# Nanobody variants against a Pontibacter STAS/SEC14 domain-containing protein

Target sequence: MYSTEKDTTQEQTGTLVAQNQCYKILYAPHQNRLYLSIHGFWKNKNAVPEYLPDLKRALLLVKPDFTLLLDTRTMITHPQAVMSLHVEAQTLLREAGMKKAACVDPADRIATLQLEDTFSQSRFSSRHFTSYAEAEAWLNE

Starting nanobody: QLQLVESGGGLVQAGGSMRLSCAASRNENFVIDGWHRQAPGKQRELVAKILGRVILYADSVKGRFTISRDNTKNTVYLQMNSLKVEDTAVYYCAAGAFISTDAYWGQGTQVTVSS

Here is the predicted structure of the unmutated complex.
Amino acid sequence: MYSTEKDTTQEQTGTLVAQNQCYKILYAPHQNRLYLSIHGFWKNKNAVPEYLPDLKRALLLVKPDFTLLLDTRTMITHPQAVMSLHVEAQTLLREAGMKKAACVDPADRIATLQLEDTFSQSRFSSRHFTSYAEAEAWLNE
Amino acid sequence: QLQLVESGGGLVQAGGSMRLSCAASRNENFVIDGWHRQAPGKQRELVAKILGRVILYADSVKGRFTISRDNTKNTVYLQMNSLKVEDTAVYYCAAGAFISTDAYWGQGTQVTVSS
């Protein structure tokens, strides 16, 4: 019998699903946790054509009641069309049964307000942090 | 003790259809979340996943296989159409626990697709 989460814990530090200049998606099977980071400026949806496909590939790896660490510290403001993509991603994660999420907020305060608006639109529930370490500690409780 | 029981496998000719079922002996703290398969000499691979309202398929079966759930019976199904010889494998259902990251597997059901 084989399971991706059944590998010994010392062998499984995480599966890198995607990484580029705009985002990184990693699944940590020991914690049943997705790590999603969003970086910089996304010019339009075509700058990140694989974002939703990559997120769906990550969901193939998760187990029920997975948790999320959303790291947006280096995210800056995005055009309105791109913000709808964030609403779509957040809706997908919520509908997939995400148990809880920690968001490490953007250093950019305008980006923080944009992101909070998308959370409202997608009914995405997360607890906000300025520290990555505190966010991860809270998810481990 | 949780037991997952797969059924519905067997021999079928290419182009045919088959329906697999997975039932759990209990549903407290567990959710049946999908189907995997293991062909001889290969690693187990995901076939279909049902995760909350989200349904996902491996590219190799998309459009041919359909996963569904009957919550009243705590049963998950895999309808397999347009079967190919490459679909020959032992098919396992999987369940995850609500309060841990453990995965649980059934004993598997053999599906053999003949040309």

The site on this STAS/SEC14 domain-containing protein includes two helical patches, one with L59 and L60 and one with L92, E95 and A96, plus the loop from V62 to F66. The nanobody's CDR2 lies against the helices, while its framework L46 rests on target L60 and its CDR1 V31 on target P64. Residues are numbered sequentially along each chain, without an antibody scheme.

All structures and binding outcomes here are computed, and none is measured. Each design is made from and compared with the working design, the best so far.

## CDR2 and CDR3 across the site

The first design combines G to S at position 52 in CDR2 with F to L at position 98 in CDR3. G52 grazes target E95 and A96, and F98 grazes target D65. The pair is predicted to impair binding and is dropped. The nanobody has no reliable placement, so contacts cannot show which mutation is responsible.

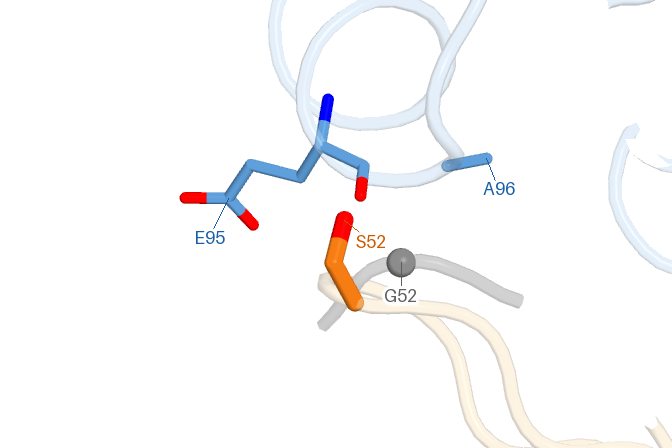
G to S at position 52 near target E95 and A96, with the old residue gray, the new one orange and the target's residues blue. Only one of the repeated predictions is pictured each time, with dashes for its possible hydrogen bonds; some don't hold up in repeat predictions, and the text doesn't count them.

Next, L to W at position 56 accompanies T to E at position 101. Binder L56 sits against target L59 and L60, while T101 brushes target P29 and H30. The calculation disfavors the design, which is set aside. No dependable pose emerges. Tryptophan may be too bulky beside the leucines, though the glutamate could also be the cause.

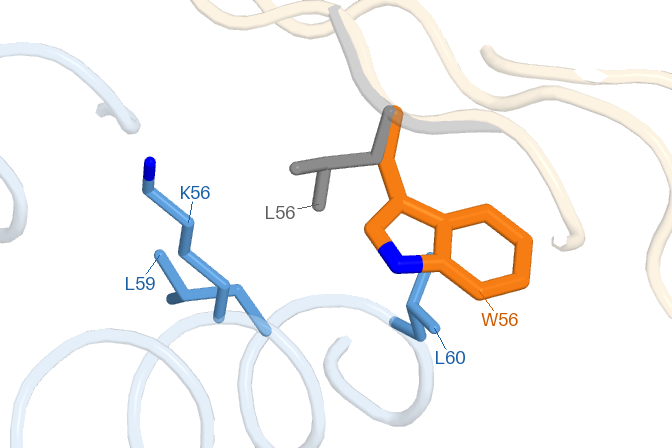
L to W at position 56, beside target K56, L59 and L60.

A to V at position 103 enlarges a CDR3 residue that just reaches target K63. It comes out behind in the prediction, so alanine stays. The pose is uncertain, but a branched, nonpolar side chain may be a poor neighbor for the lysine.

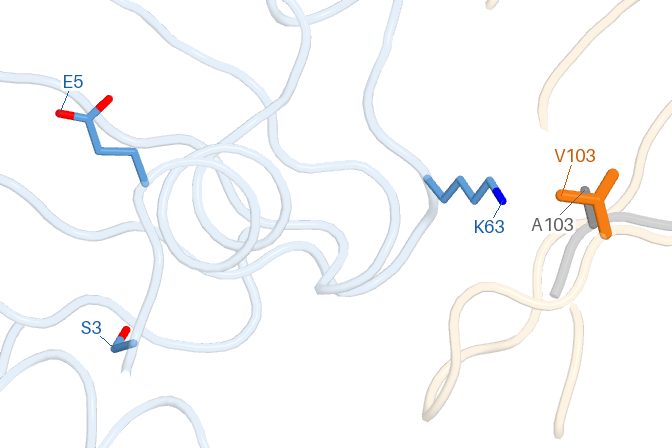
A to V at position 103, with target S3, E5 and K63.

In CDR2, K to V at position 49 replaces a lysine that leans on target L60 and hydrogen bonds to the backbone of target L59, L60 and V62. Predicted binding is reduced, and lysine stays. The complex is poorly defined, plausibly because valine's side chain cannot donate those bonds.

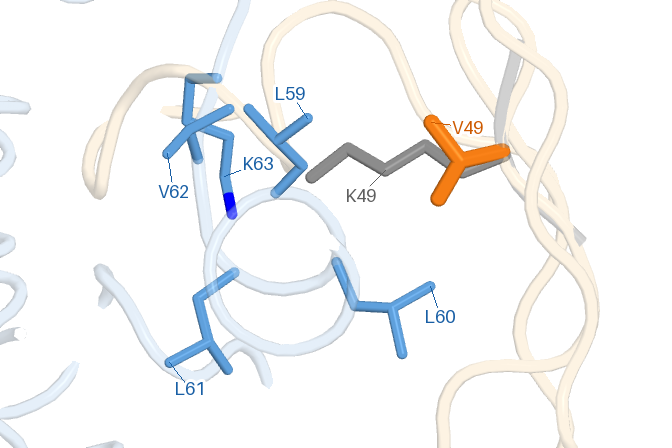
K to V at position 49, facing target L59 through K63.

## CDR3 beside target H30 and D65

F to V at position 98 is paired with T to Y at position 101. The old residues lie loosely against the target, F98 at D65 and T101 at P29 and H30. Predicted binding is essentially unchanged, and neither mutation is kept. V98 still skims target D65. Y101 lies along target P29 through N32, hydrogen bonding to the backbone of H30 and Q31 and, through its own backbone, to K63. The added contacts bring no clear net gain.

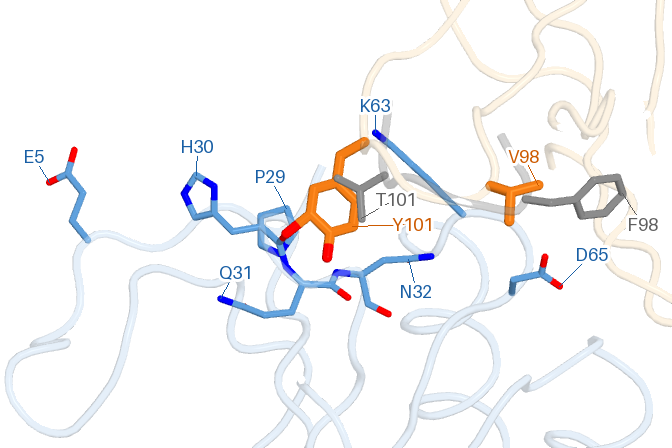
T to Y at position 101 and F to V at position 98, with target P29 through N32, K63 and D65.

T to S at position 101 trims a methyl group from the residue brushing target P29 and H30. The prediction is about level, so threonine remains. The S101 backbone hydrogen bonds to target K63, apparently to little net effect.

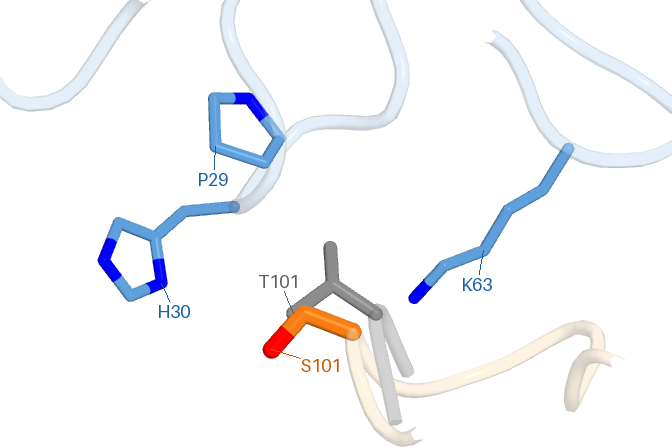
T to S at position 101, near target P29, H30 and K63.

F to R at position 98 replaces the ring that grazes target D65. This is predicted to improve binding and becomes the working design. R98 forms a salt bridge with target D65, and giving that carboxylate a positive partner is the likely reason.

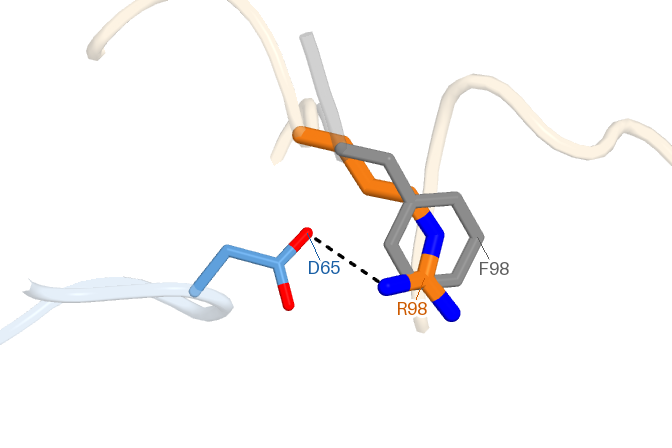
F to R at position 98, opposite target D65.

## Around the target's V62 to F66 loop

L to D at position 51 changes a CDR2 residue nestled against target L59, V62 and A96. The calculation strongly disfavors it, and leucine stays. No trustworthy pose results. Burying a charge among these nonpolar residues would probably strip away its water without compensation.

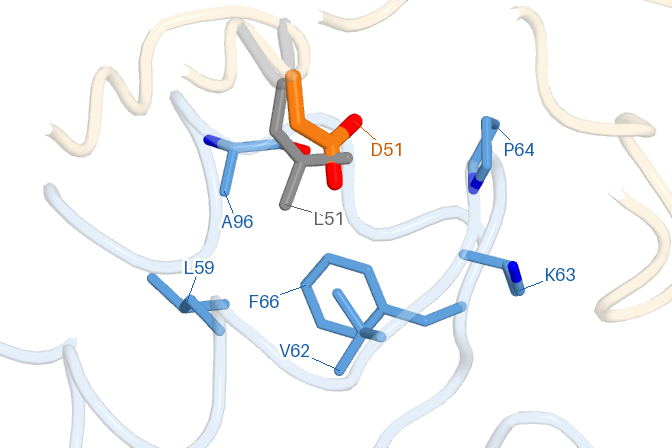
L to D at position 51, among target L59, V62, F66 and A96.

K to Y at position 49 puts a ring in place of the lysine that bonds to the target backbone at L59, L60 and V62. The design falls far behind in the prediction and is discarded. Its placement is unresolved, but rigid tyrosine seems unlikely to fit and bond as the slender lysine does.

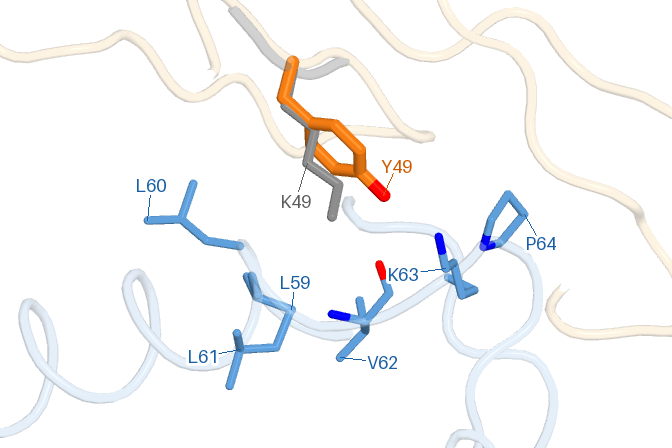
K to Y at position 49, beside target L59 through P64.

In CDR3, I to G at position 99 comes with A to E at position 103. I99 has no consistent target contact, and A103 only brushes target K63. Predicted binding is improved, and both mutations join R98 in the working design. E103 now rests against target K63, while G99 also lacks a consistent contact. Charge attraction or a freer loop could explain the gain, and this design does not separate them.

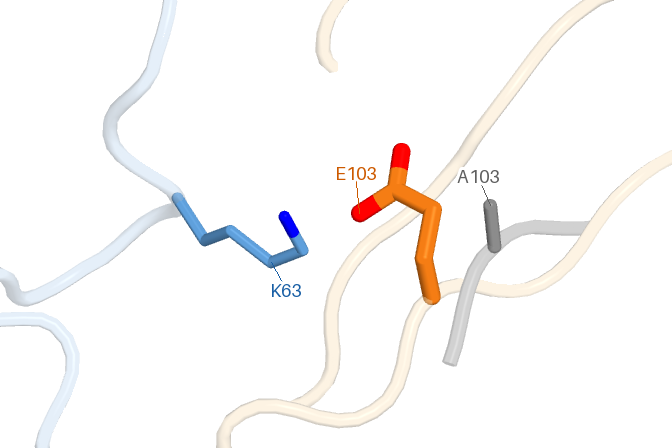
A to E at position 103, next to target K63.

T to Y at position 101 is now combined with E to S at position 103. In the working design, T101 sits against target H30 and N32, and E103 against target K63. The calculation shows no clear preference, so neither is adopted. Y101 contacts target P29 and H30, and S103 hydrogen bonds to target K63. The nanobody also shifts, and its D33 loses contact with target P64, so gains and losses may cancel.

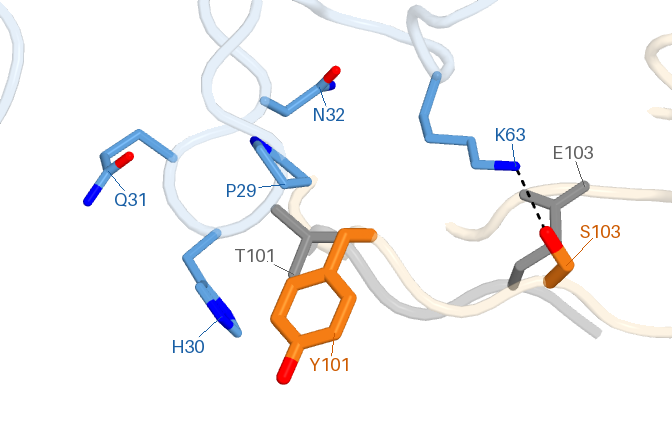
T to Y at position 101 and E to S at position 103, with target P29 through N32 and K63.

K to E at position 49 reverses the charge of the residue bonded to the target backbone around L60. Predicted binding is sharply reduced, and lysine is retained. There is no reliable pose to inspect, but a carboxylate cannot donate hydrogen bonds and would likely repel the carbonyl oxygens.

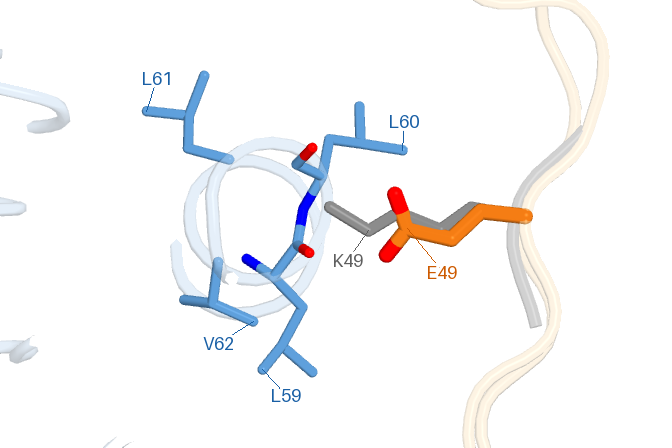
K to E at position 49, facing target L59 through V62.

T to G at position 101 removes the side chain lying against target H30 and N32. The design comes out ahead in the prediction, and G101 is carried forward. It touches target N32 and K63 only lightly, but binder G99 gains a backbone-to-backbone hydrogen bond with target P64. Glycine may let CDR3 settle against the target loop.

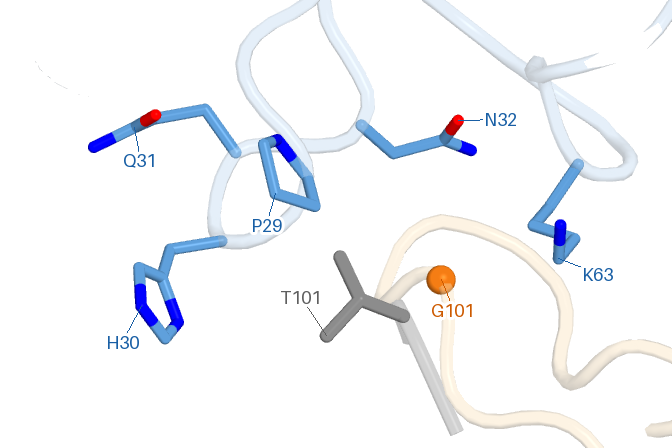
T to G at position 101, near target P29 through N32 and K63.

L to I at position 56 is made alongside R to H at position 98. Binder L56 contacts target K56, L59 and L60, and R98 holds its salt bridge to target D65. The pair is predicted to impair binding and is dropped. I56 keeps only the two leucines, H98 trades the salt bridge for a hydrogen bond, and binder G99 loses its bond to target P64. Weaker charge pairing, poorer packing or both may be responsible.

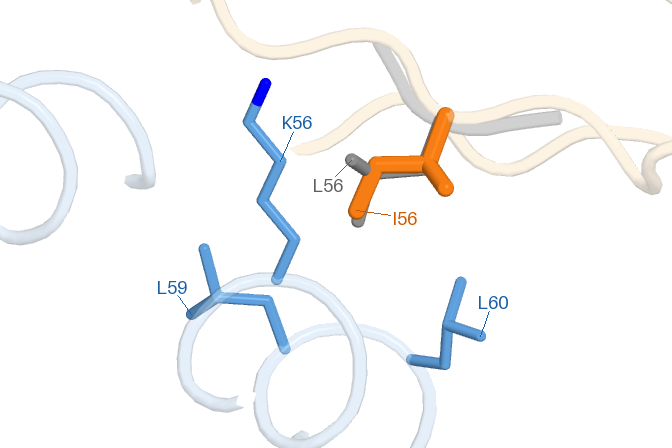
L to I at position 56, against target K56, L59 and L60.

G to Q at position 99 adds a side chain where the binder backbone bonds to target P64. The calculation disfavors it, so glycine stays. Q99 merely skims target Q31, N32, P64, D65 and K99, although the backbone of binder S100 gains a bond to target N32. The lost P64 bond may depend on a loop shape that glycine adopts more easily.

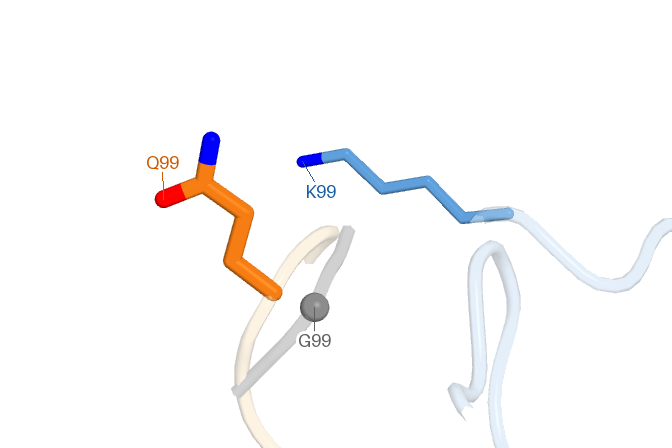
G to Q at binder position 99, with target K99.

## CDR2 at the target helices

K to R at position 49 keeps the charge of a residue that now bonds to the backbone of target L60 and V62, rests on L60 and lies near the like-charged target K63. It comes out behind in the prediction and is not kept. R49 makes the same contacts, but binder L51 loses its packing against target V62. The larger head group may displace its neighbors.

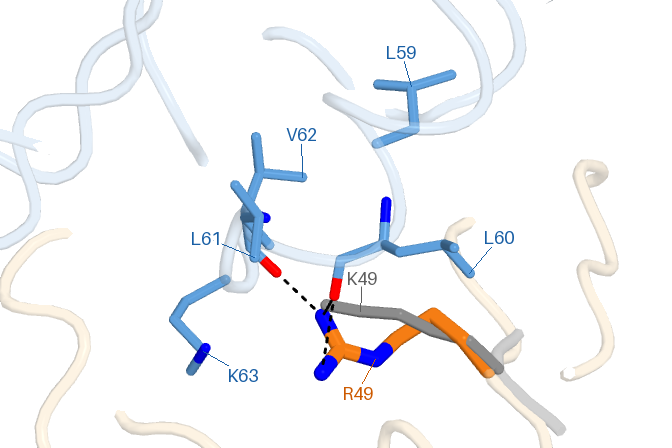
K to R at position 49, alongside target L59 through K63.

L to S at position 51 is combined with R to N at position 53. L51 packs against target L59, V62 and A96, and R53 shares a backbone-to-backbone hydrogen bond with target E95. The calculation favors the pair, which enters the working design. S51 rests on target A96 and bonds to its backbone, as does the backbone of binder G52. N53 keeps the backbone bond to target E95 and also bonds through its side chain. This polar network may outweigh the lost packing, though neither mutation can be credited alone.

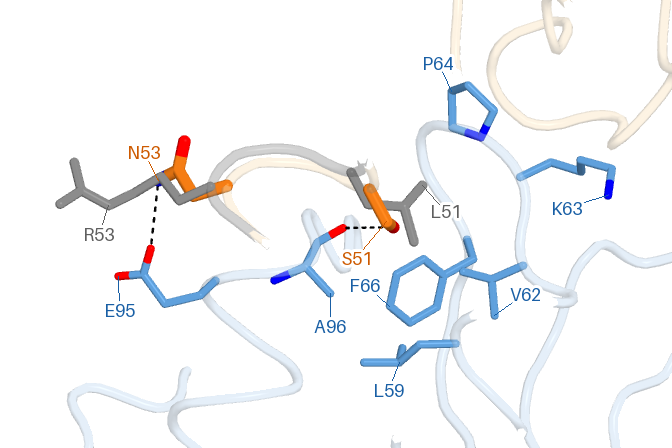
L to S at position 51 and R to N at position 53, with target L59, V62, E95 and A96.

## The whole interface

The best design overall carries S51, N53, R98, G99, G101 and E103, and is predicted to bind far better than the start.

Final sequence: QLQLVESGGGLVQAGGSMRLSCAASRNENFVIDGWHRQAPGKQRELVAKISGNVILYADSVKGRFTISRDNTKNTVYLQMNSLKVEDTAVYYCAAGARGSGDEYWGQGTQVTVSS

Its modelled interface is well defined, and includes a salt bridge from E103 to target K63 and a hydrogen bond from the G99 backbone to target N32.

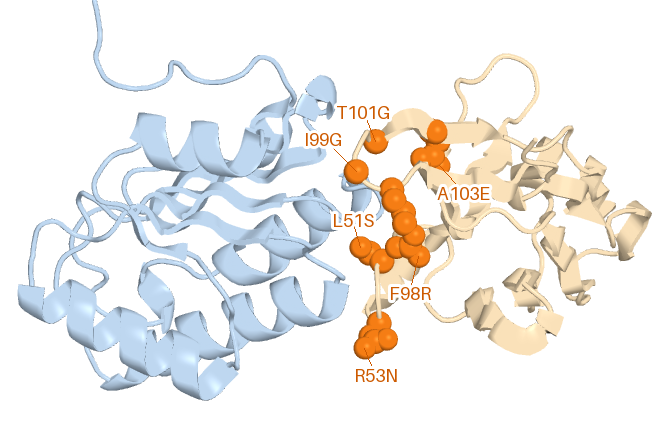
The final complex, with the target pale blue, the binder pale orange and side chains that differ from the start as orange spheres.

In CDR2, the predictions favor lysine at position 49, bonding to the target backbone at L60 and V62. Valine and arginine are disfavored there, and tyrosine and glutamate strongly so. S51 and N53 are favored as a pair, forming hydrogen bonds to target E95 and A96 along with G52, while aspartate at position 51 is strongly disfavored. Binder V31, L46, V54 and L56 supply nonpolar packing. Replacements of binder G52 or L56 fall behind, though only tested alongside other mutations.

In CDR3, the predictions favor complementary charge and a flexible backbone: arginine at position 98 for target D65, and glycines at positions 99 and 101 near target P64 and N32. Glutamate at position 103 suits target K63, although its contribution is never isolated and a design with serine there does about as well. Valine at position 103 and glutamine at position 99 are predicted to be poorer choices.